# Editing a nanobody against ComA

The target is competence protein ComA from Gammaproteobacteria, possibly just one domain of it. The binder is a 117-residue nanobody.

Target sequence: MTLTPEMINQRDTNNLPGLMGMKVLELVPKHAKLSLEVRPDLLAINGFLHGGTVVSLADTAAGYGCMATLPESAEAFTTIELKCNMMGTAREGTVSCVATCLHAGRTTQVWESVVTNDTTDKVIAKFTCTQMVLYPR

Starting nanobody: DVQLVESGGGVVQPGGSLRLSCVASGYTVSSSKNGWYRQAPGKEREKVAHISLLDATSYADSAKGRFTISRDESKNTVYLQMNSLRPEDTAAYYCRAFVAEDGQVYWGQGTLVTVSS

A model of the two together, with the target as the first chain:
């Protein structure tokens, strides 16, 4: 079974990825790439892209990657831990996020997301998370 | 309280179509993996279709190209559109949901589909 960028990008915009305007560019097992346009309503009060927006993008990329990487017998997943190191900023243009699977077991997956300022080509965040894969009890 | 209520079954001629509905309560259909299963007389219950988070779908070989699973979040309802029906599709059809909050699978009571000439 295959998730495609087109399927996800056509979803209802009443959830956080749609609200923020995230677009899926690539999605295959163990890999996801998303983009986000920097808008004034996504900025923190200091005029730079809000750290929460960056975390949201990184988490969403890892989540979509996890979904594309679930075993057929899995029912769902949930995030049990995440960490994000902010290393740069953005004020305008686009940011992109590449999520890469570091581990895909039966019951857990570990993902890394790297967020890049597309204007400067600098990495602005590194994110890791652990997903718990859910099965019927 | 999680409940799944199927409807839309009935008697139809070969080549016909039916749309099954599963109205859910006690959880949100978009937040879990949902599916349709069927059980013909004298046979074991078998998967027909699943729809997961983000609307990824999978189908049994016997259903591919003829059946479509979908859902409508505004109505908290999961659908099975069945086209080009054949006598071998005759079965009781059951809605299935996995609810992550308690880790349990829930079933509806079923709706009967009969395909006969």
């Amino acid at each position: 079974m295959t998730l495609t960028p087109e399927m996800i990008n056509q979803r209802d915009t009443n959830n956080l990825p749609g609200l923020m305007g995230m677009k899926v560019l690539e999605l295959v097992p163990k890999h996801a790439k998303l983009s986000l346009e920097v808008r004034p309503d996504l900025l923190a009060i200091n005029g730079f892209l809000h750290g929460g927006t960056v975390v949201s993008l990184a988490d969403t990329a890892a989540g979509y990657g996890c979904m594309a990487t679930l075993p057929e017998s899995a029912e769902a997943f949930t995030t049990i831990e995440l960490k994000c190191n902010m290393m740069g900023t953005a004020r305008e243009g686009t940011v992109s996020c590449v999520a890469t699977c570091l581990h895909a077991g039966r019951t857990t997956q570990v993902w890394e997301s790297v967020v890049t300022n597309d204007t400067t080509d600098k990495v602005i965040a590194k994110f890791t998370c652990t997903q718990m894969v859910l099965y019927p009890r | 309280d999680v409940q799944l209520v199927e409807s839309g079954g009935g008697v139809v001629q070969p080549g016909g179509s039916l749309r099954l509905s599963c109205v859910a309560s006690g959880y949100t259909v978009s937040s879990s993996k949902n599916g349709w299963y069927r059980q013909a007389p004298g046979k074991e219950r078998e998967k027909v279709a699943h729809i997961s988070l983000l609307d990824a779908t999978s189908y049994a070989d016997s259903a591919k190209g003829r059946f479509t699973i979908s859902r409508d979040e505004s109505k908290n309802t999961v659908y099975l559109q069945m086209n080009s029906l054949r006598p071998e599709d005759t079965a009781a059809y059951y809605c299935r949901a996995f609810v992550a909050e308690d880790g349990q699978v829930y079933w509806g009571q079923g709706t009967l589909v009969t395909v006969s000439s």

Numbering is sequential along each chain and follows no antibody scheme. The site spans two neighbouring parts of ComA. Its N-terminal residues and the helical Tyr64 and Met67 face the binder's CDR2, while the strand around Glu75 and the tail from Leu134 to Arg137 face CDR3.

All structures and binding effects described here come from computation, not experiment. Each candidate is made from, and compared with, the working design, meaning the best so far.

## 1. L54W and D102Q

These edits, in CDR2 and CDR3 respectively, are together predicted to be harmful. Binder Leu54 rests against target Ile8, Arg11, Tyr64 and Met67, while binder Asp102 only grazes target Arg137. The candidate has no reliable modelled pose. Tryptophan may be too bulky, but neither edit can be blamed individually.

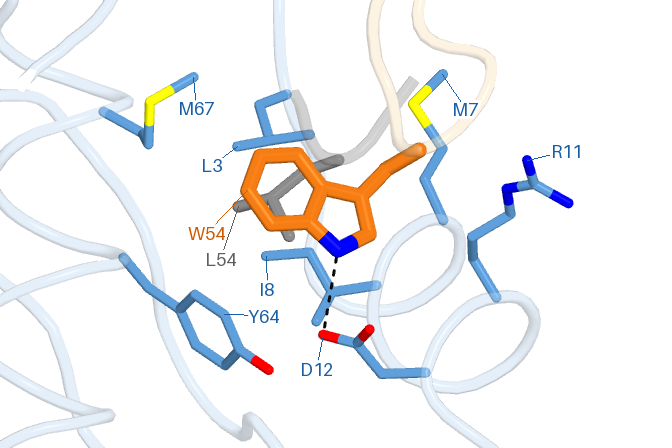
L54W near target Ile8, Arg11, Tyr64 and Met67, with the old side chain gray, the new one orange and target residues blue. Dashes in these pictures mark polar contacts in a single prediction; the text follows the consensus of the predictions, so the two can differ.

## 2. F98S

With F98S in CDR3, predicted affinity is far lower. The binder's phenylalanine lies against target Glu75, Leu134, Tyr135 and Pro136, and with serine the complex cannot be modelled with confidence. A small polar side chain probably cannot replace that broad nonpolar surface.

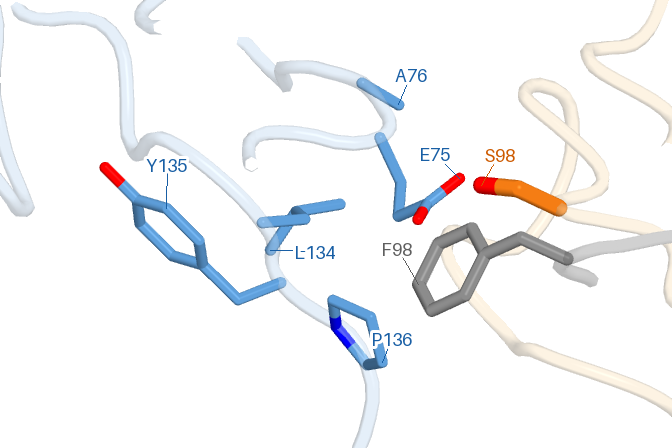
F98S beside target Glu75, Leu134, Tyr135 and Pro136.

## 3. L54P

The edit L54P is predicted to be harmless, though no improvement. Proline gives up target Tyr64 and Met67 but keeps Ile8 and Arg11, adds Leu3 and Met7, and hydrogen-bonds to Arg11 through its backbone. The gains and losses appear to cancel, and the working design retains leucine.

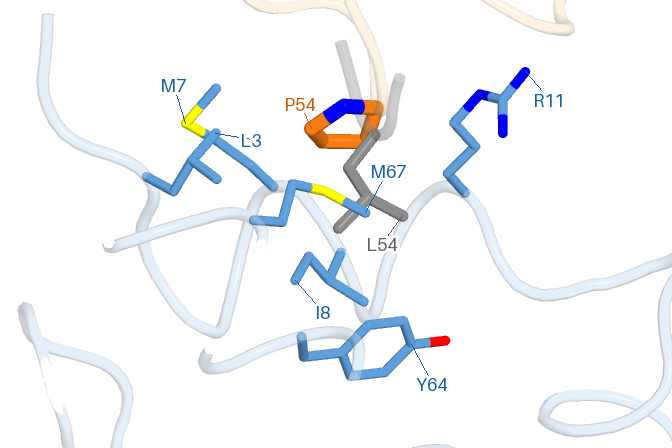
L54P among target Leu3, Met7, Ile8, Arg11, Tyr64 and Met67.

## 4. G103R

In CDR3, G103R is predicted to be helpful. Glycine offers only a backbone-to-backbone hydrogen bond with target Arg137. Arginine preserves it, lies against Arg137 and adds a hydrogen bond to the backbone of target Tyr135. These gains seem to outweigh the two nearby positive charges and a lost contact between binder Ser58 and target Met1. The edit joins the working design.

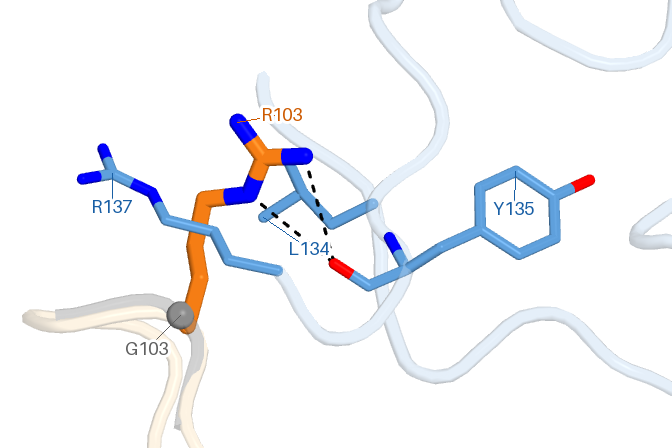
G103R next to target Leu134, Tyr135 and Arg137.

## 5. A100G

The CDR3 edit A100G is inferior by the score. Alanine just brushes target Leu134, and glycine makes no lasting contact. So small a loss hardly explains the result, although glycine may also loosen the loop.

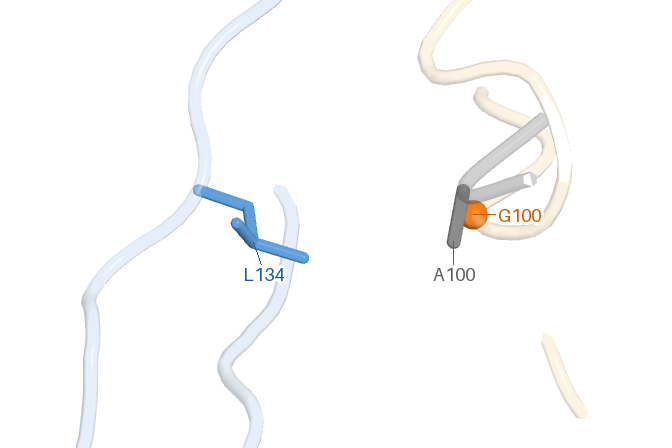
A100G near target Leu134.

## 6. L54P and R103L

Combining L54P with R103L gives lower predicted affinity. Proline now contacts only target Arg11, and binder Leu53 loses target Met67. Leucine at 103 touches target Leu134 and Arg137 and keeps the backbone bond to Arg137, but lacks the bond to Tyr135. L54P alone was neutral earlier, which casts suspicion on R103L, but proline also makes fewer contacts this time.

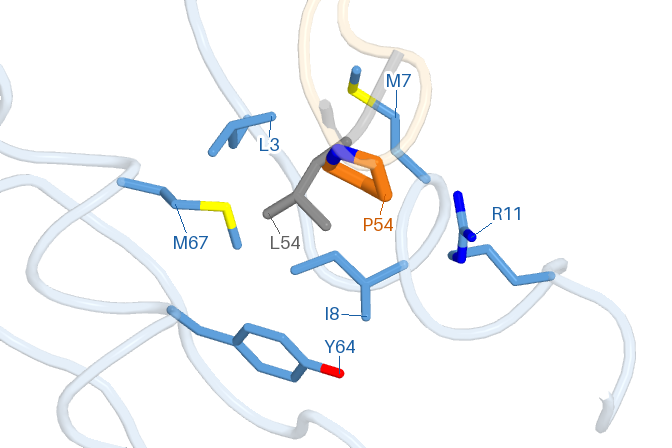
L54P with target Leu3, Ile8, Arg11, Tyr64 and Met67.

## 7. F98L

By the score, F98L is far inferior. Phenylalanine here spans target Glu75, Ala76 and Leu134 through Pro136, whereas leucine yields no dependable pose. Being hydrophobic is apparently not enough, and the ring's size or flatness may matter.

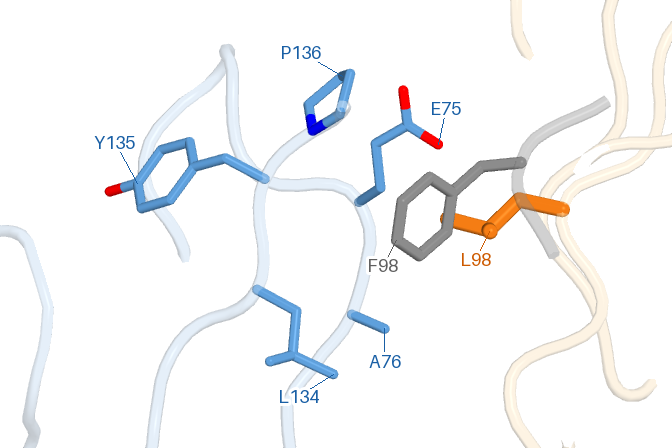
F98L facing target Glu75, Ala76, Leu134, Tyr135 and Pro136.

## 8. L54F

Predicted affinity is higher with L54F. In the working design, leucine touches target Leu3, Ile8, Arg11, Tyr64 and Met67. Phenylalanine keeps all of these and also reaches Asp12. Its ring probably fills this largely nonpolar patch better than leucine or proline, with less bulk than tryptophan. Phe54 is carried forward alongside Arg103.

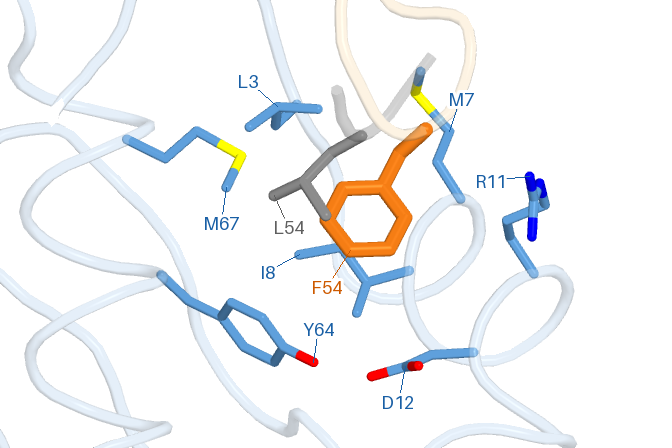
L54F surrounded by target Leu3, Ile8, Arg11, Asp12, Tyr64 and Met67.

## 9. R103I

The edit R103I is predicted to be harmful. Like arginine, isoleucine touches target Leu134 and Arg137 and bonds to Arg137 through its backbone, but the hydrogen bond to Tyr135 disappears.

Other contacts shift too. Binder Lys33 trades its bond to the target Glu72 backbone for a salt bridge with Glu75, and binder Phe98 gains target Ala76. Binder Lys47 loses its salt bridge with Glu72, and binder Ala56 loses target Leu3. Removing the like-charge pairing at 103 brings no net benefit.

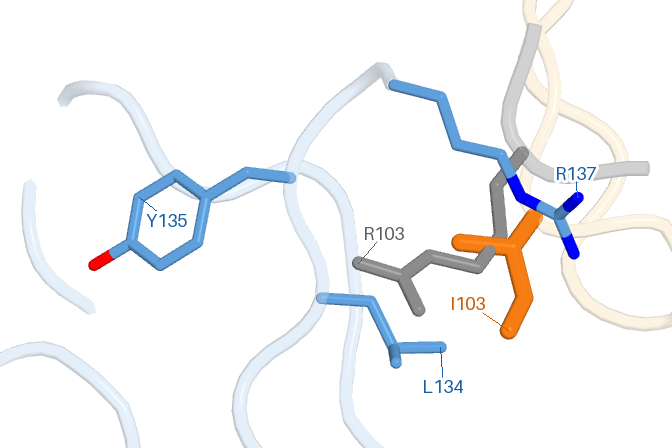
R103I beside target Leu134, Tyr135 and Arg137.

## 10. S52M and A100R

Together, S52M in CDR2 and A100R in CDR3 are superior by the score. Neither old residue holds a steady contact in the working design. Binder Met52 now lies against target Met1, and binder Arg100 hydrogen-bonds to target Thr78 and the backbone of Phe77. Binder Thr57 also gains a backbone-to-backbone bond with target Thr2, while binder Phe98 loses target Tyr135.

Longer side chains plausibly reach unused surface, but the credit cannot be divided between them. Both enter the working design.

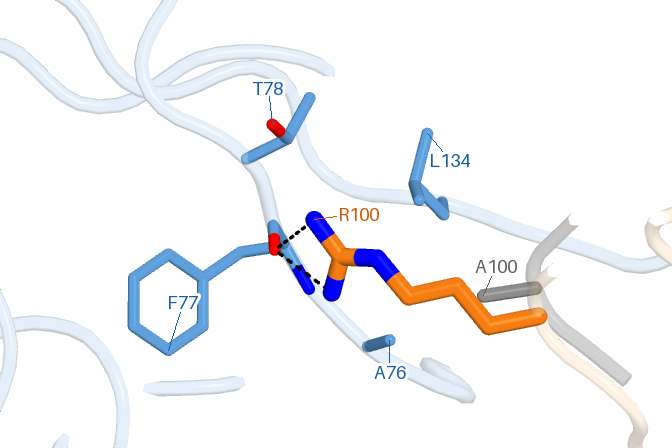
A100R alongside target Ala76, Phe77, Thr78 and Leu134.

## 11. D102T

Predicted affinity is essentially unchanged by D102T. Aspartate and threonine both merely skim target Arg137, suggesting that the negative charge contributes little. Asp102 stays.

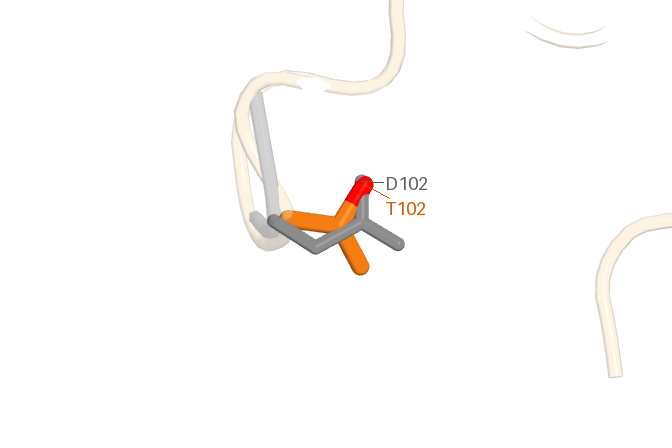
D102T, with no target residue close enough to be drawn.

## 12. R103H

With R103H, predicted affinity is lower. Histidine keeps the backbone bond and contact with target Arg137 but misses Leu134. Elsewhere, binder Glu73 loses its salt bridge with target Arg11, and binder Phe98 regains target Tyr135.

Arg103 no longer bonds to Tyr135 in this working design, so that bond cannot be its whole advantage. Its length and flexibility may simply suit the target's tail better.

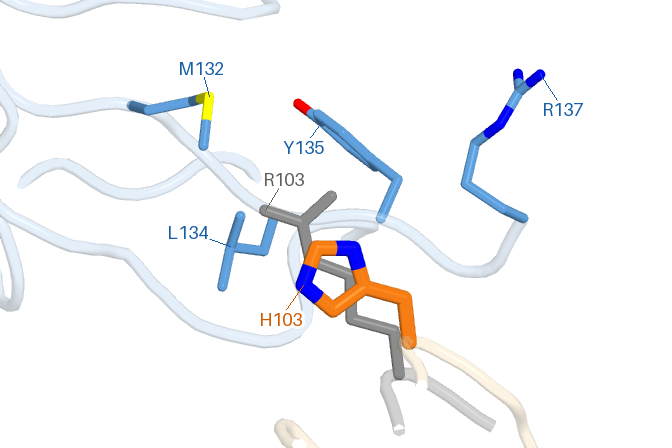
R103H near target Met132, Leu134, Tyr135 and Arg137.

## 13. F98L

Applied to the current working design, F98L is predicted to be very harmful. Phenylalanine now touches target Glu75 and Pro136, and leucine retains only Glu75. The salt bridge from binder Glu73 to target Arg11 also vanishes. The edits adopted since candidate 7 do not seem to make the ring dispensable.

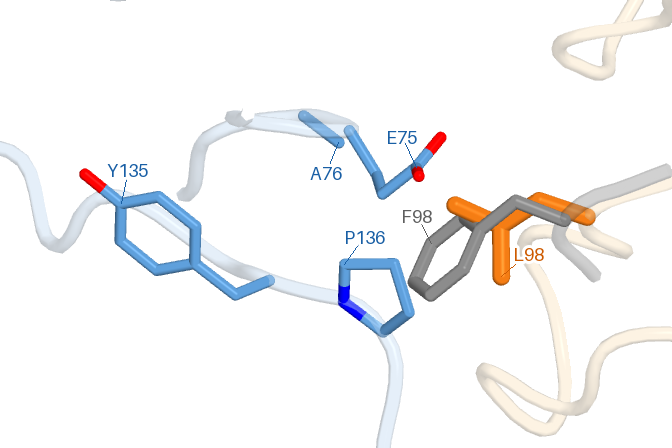
F98L with target Glu75, Ala76, Tyr135 and Pro136.

## 14. F98I

The edit F98I gives much lower predicted affinity. Isoleucine still touches target Glu75 and Pro136, although binder Arg100 loses its bond to the target Phe77 backbone. The contacts alone do not explain so large a drop. Taken with serine and leucine, the result suggests that the flat ring supplies a fit, or support for CDR3, that smaller side chains lack.

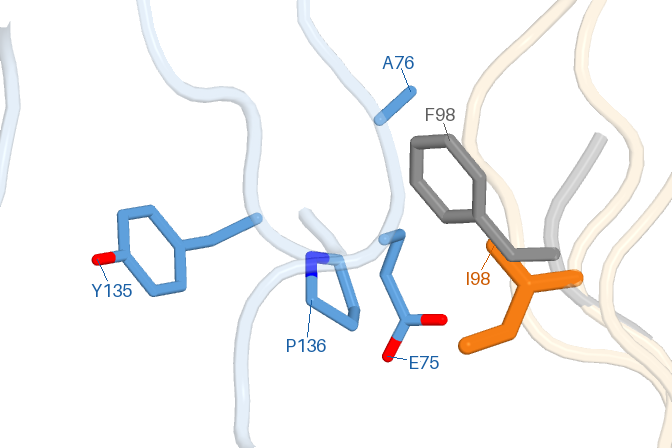
F98I beside target Glu75, Ala76, Tyr135 and Pro136.

## 15. R96N

At the base of CDR3, R96N is inferior by the score. Arginine forms a salt bridge with target Glu75, while the shorter, neutral asparagine has no persistent target contact. Losing that charge pair is the likely cost.

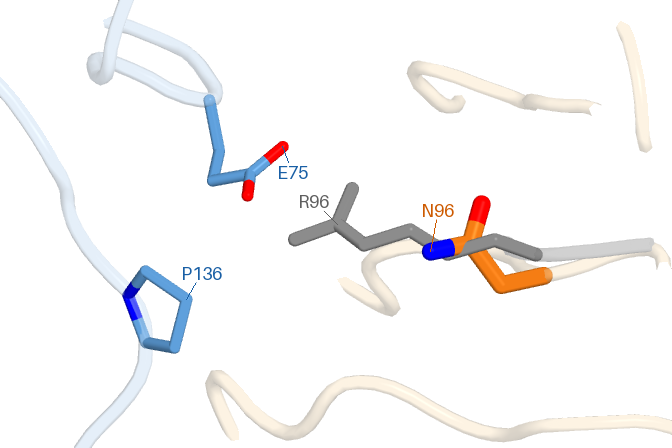
R96N near target Glu75 and Pro136.

## 16. L53E

In CDR2, L53E is predicted to be harmless, with no clear gain. Leucine and glutamate both rest against target Met67, perhaps because glutamate's carbon stem can stand in for leucine. The working design keeps Leu53.

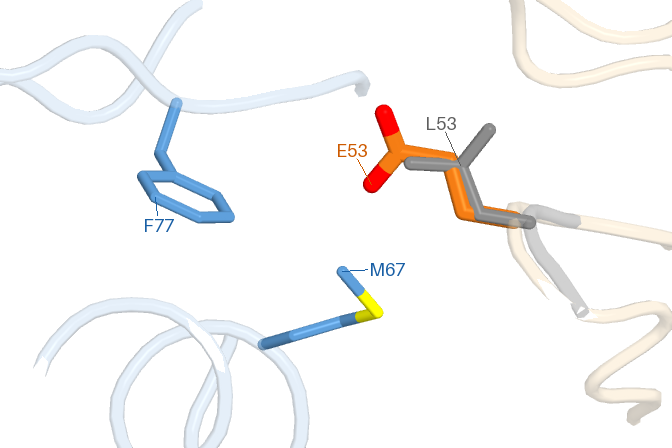
L53E next to target Met67 and Phe77.

## The resulting design

The best design is candidate 10, carrying S52M, L54F, A100R and G103R. Its predicted affinity is far higher than that of the starting nanobody, and its interface is modelled with confidence.

Final sequence: DVQLVESGGGVVQPGGSLRLSCVASGYTVSSSKNGWYRQAPGKEREKVAHIMLFDATSYADSAKGRFTISRDESKNTVYLQMNSLRPEDTAAYYCRAFVREDRQVYWGQGTLVTVSS

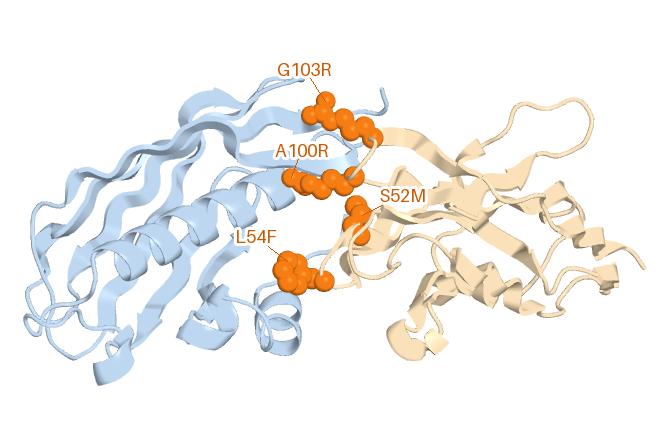
The whole final complex, with ComA pale blue, the nanobody pale orange and the side chains that differ from the start as orange spheres.

## What ComA wants from a binder

The predictions favor a phenylalanine on each side of the site. Binder Phe98, against target Glu75 and Pro136, is the most sensitive position tested. Binder Phe54 covers the patch formed by target Leu3, Ile8, Arg11, Asp12, Tyr64 and Met67.

They also favor arginine at binder position 96, pairing with target Glu75, and at 103, lying along target Leu134 and Arg137. Binder Met52 and Arg100 are favored as a pair, offering nonpolar contact with target Met1 and hydrogen bonds to Phe77 and Thr78. Salt bridges from binder Lys47 to target Glu72, and from binder Asp55 and Glu73 to target Arg11, appear in the final model, but those binder positions are untested. Position 53 tolerates glutamate, and 102 tolerates threonine.

The predictions argue most strongly against serine, leucine or isoleucine at 98. They also discourage asparagine at 96, glycine at 100, and isoleucine or histidine at 103. Tryptophan at 54, glutamine at 102 and leucine at 103 are suspect, though each appears only alongside another edit.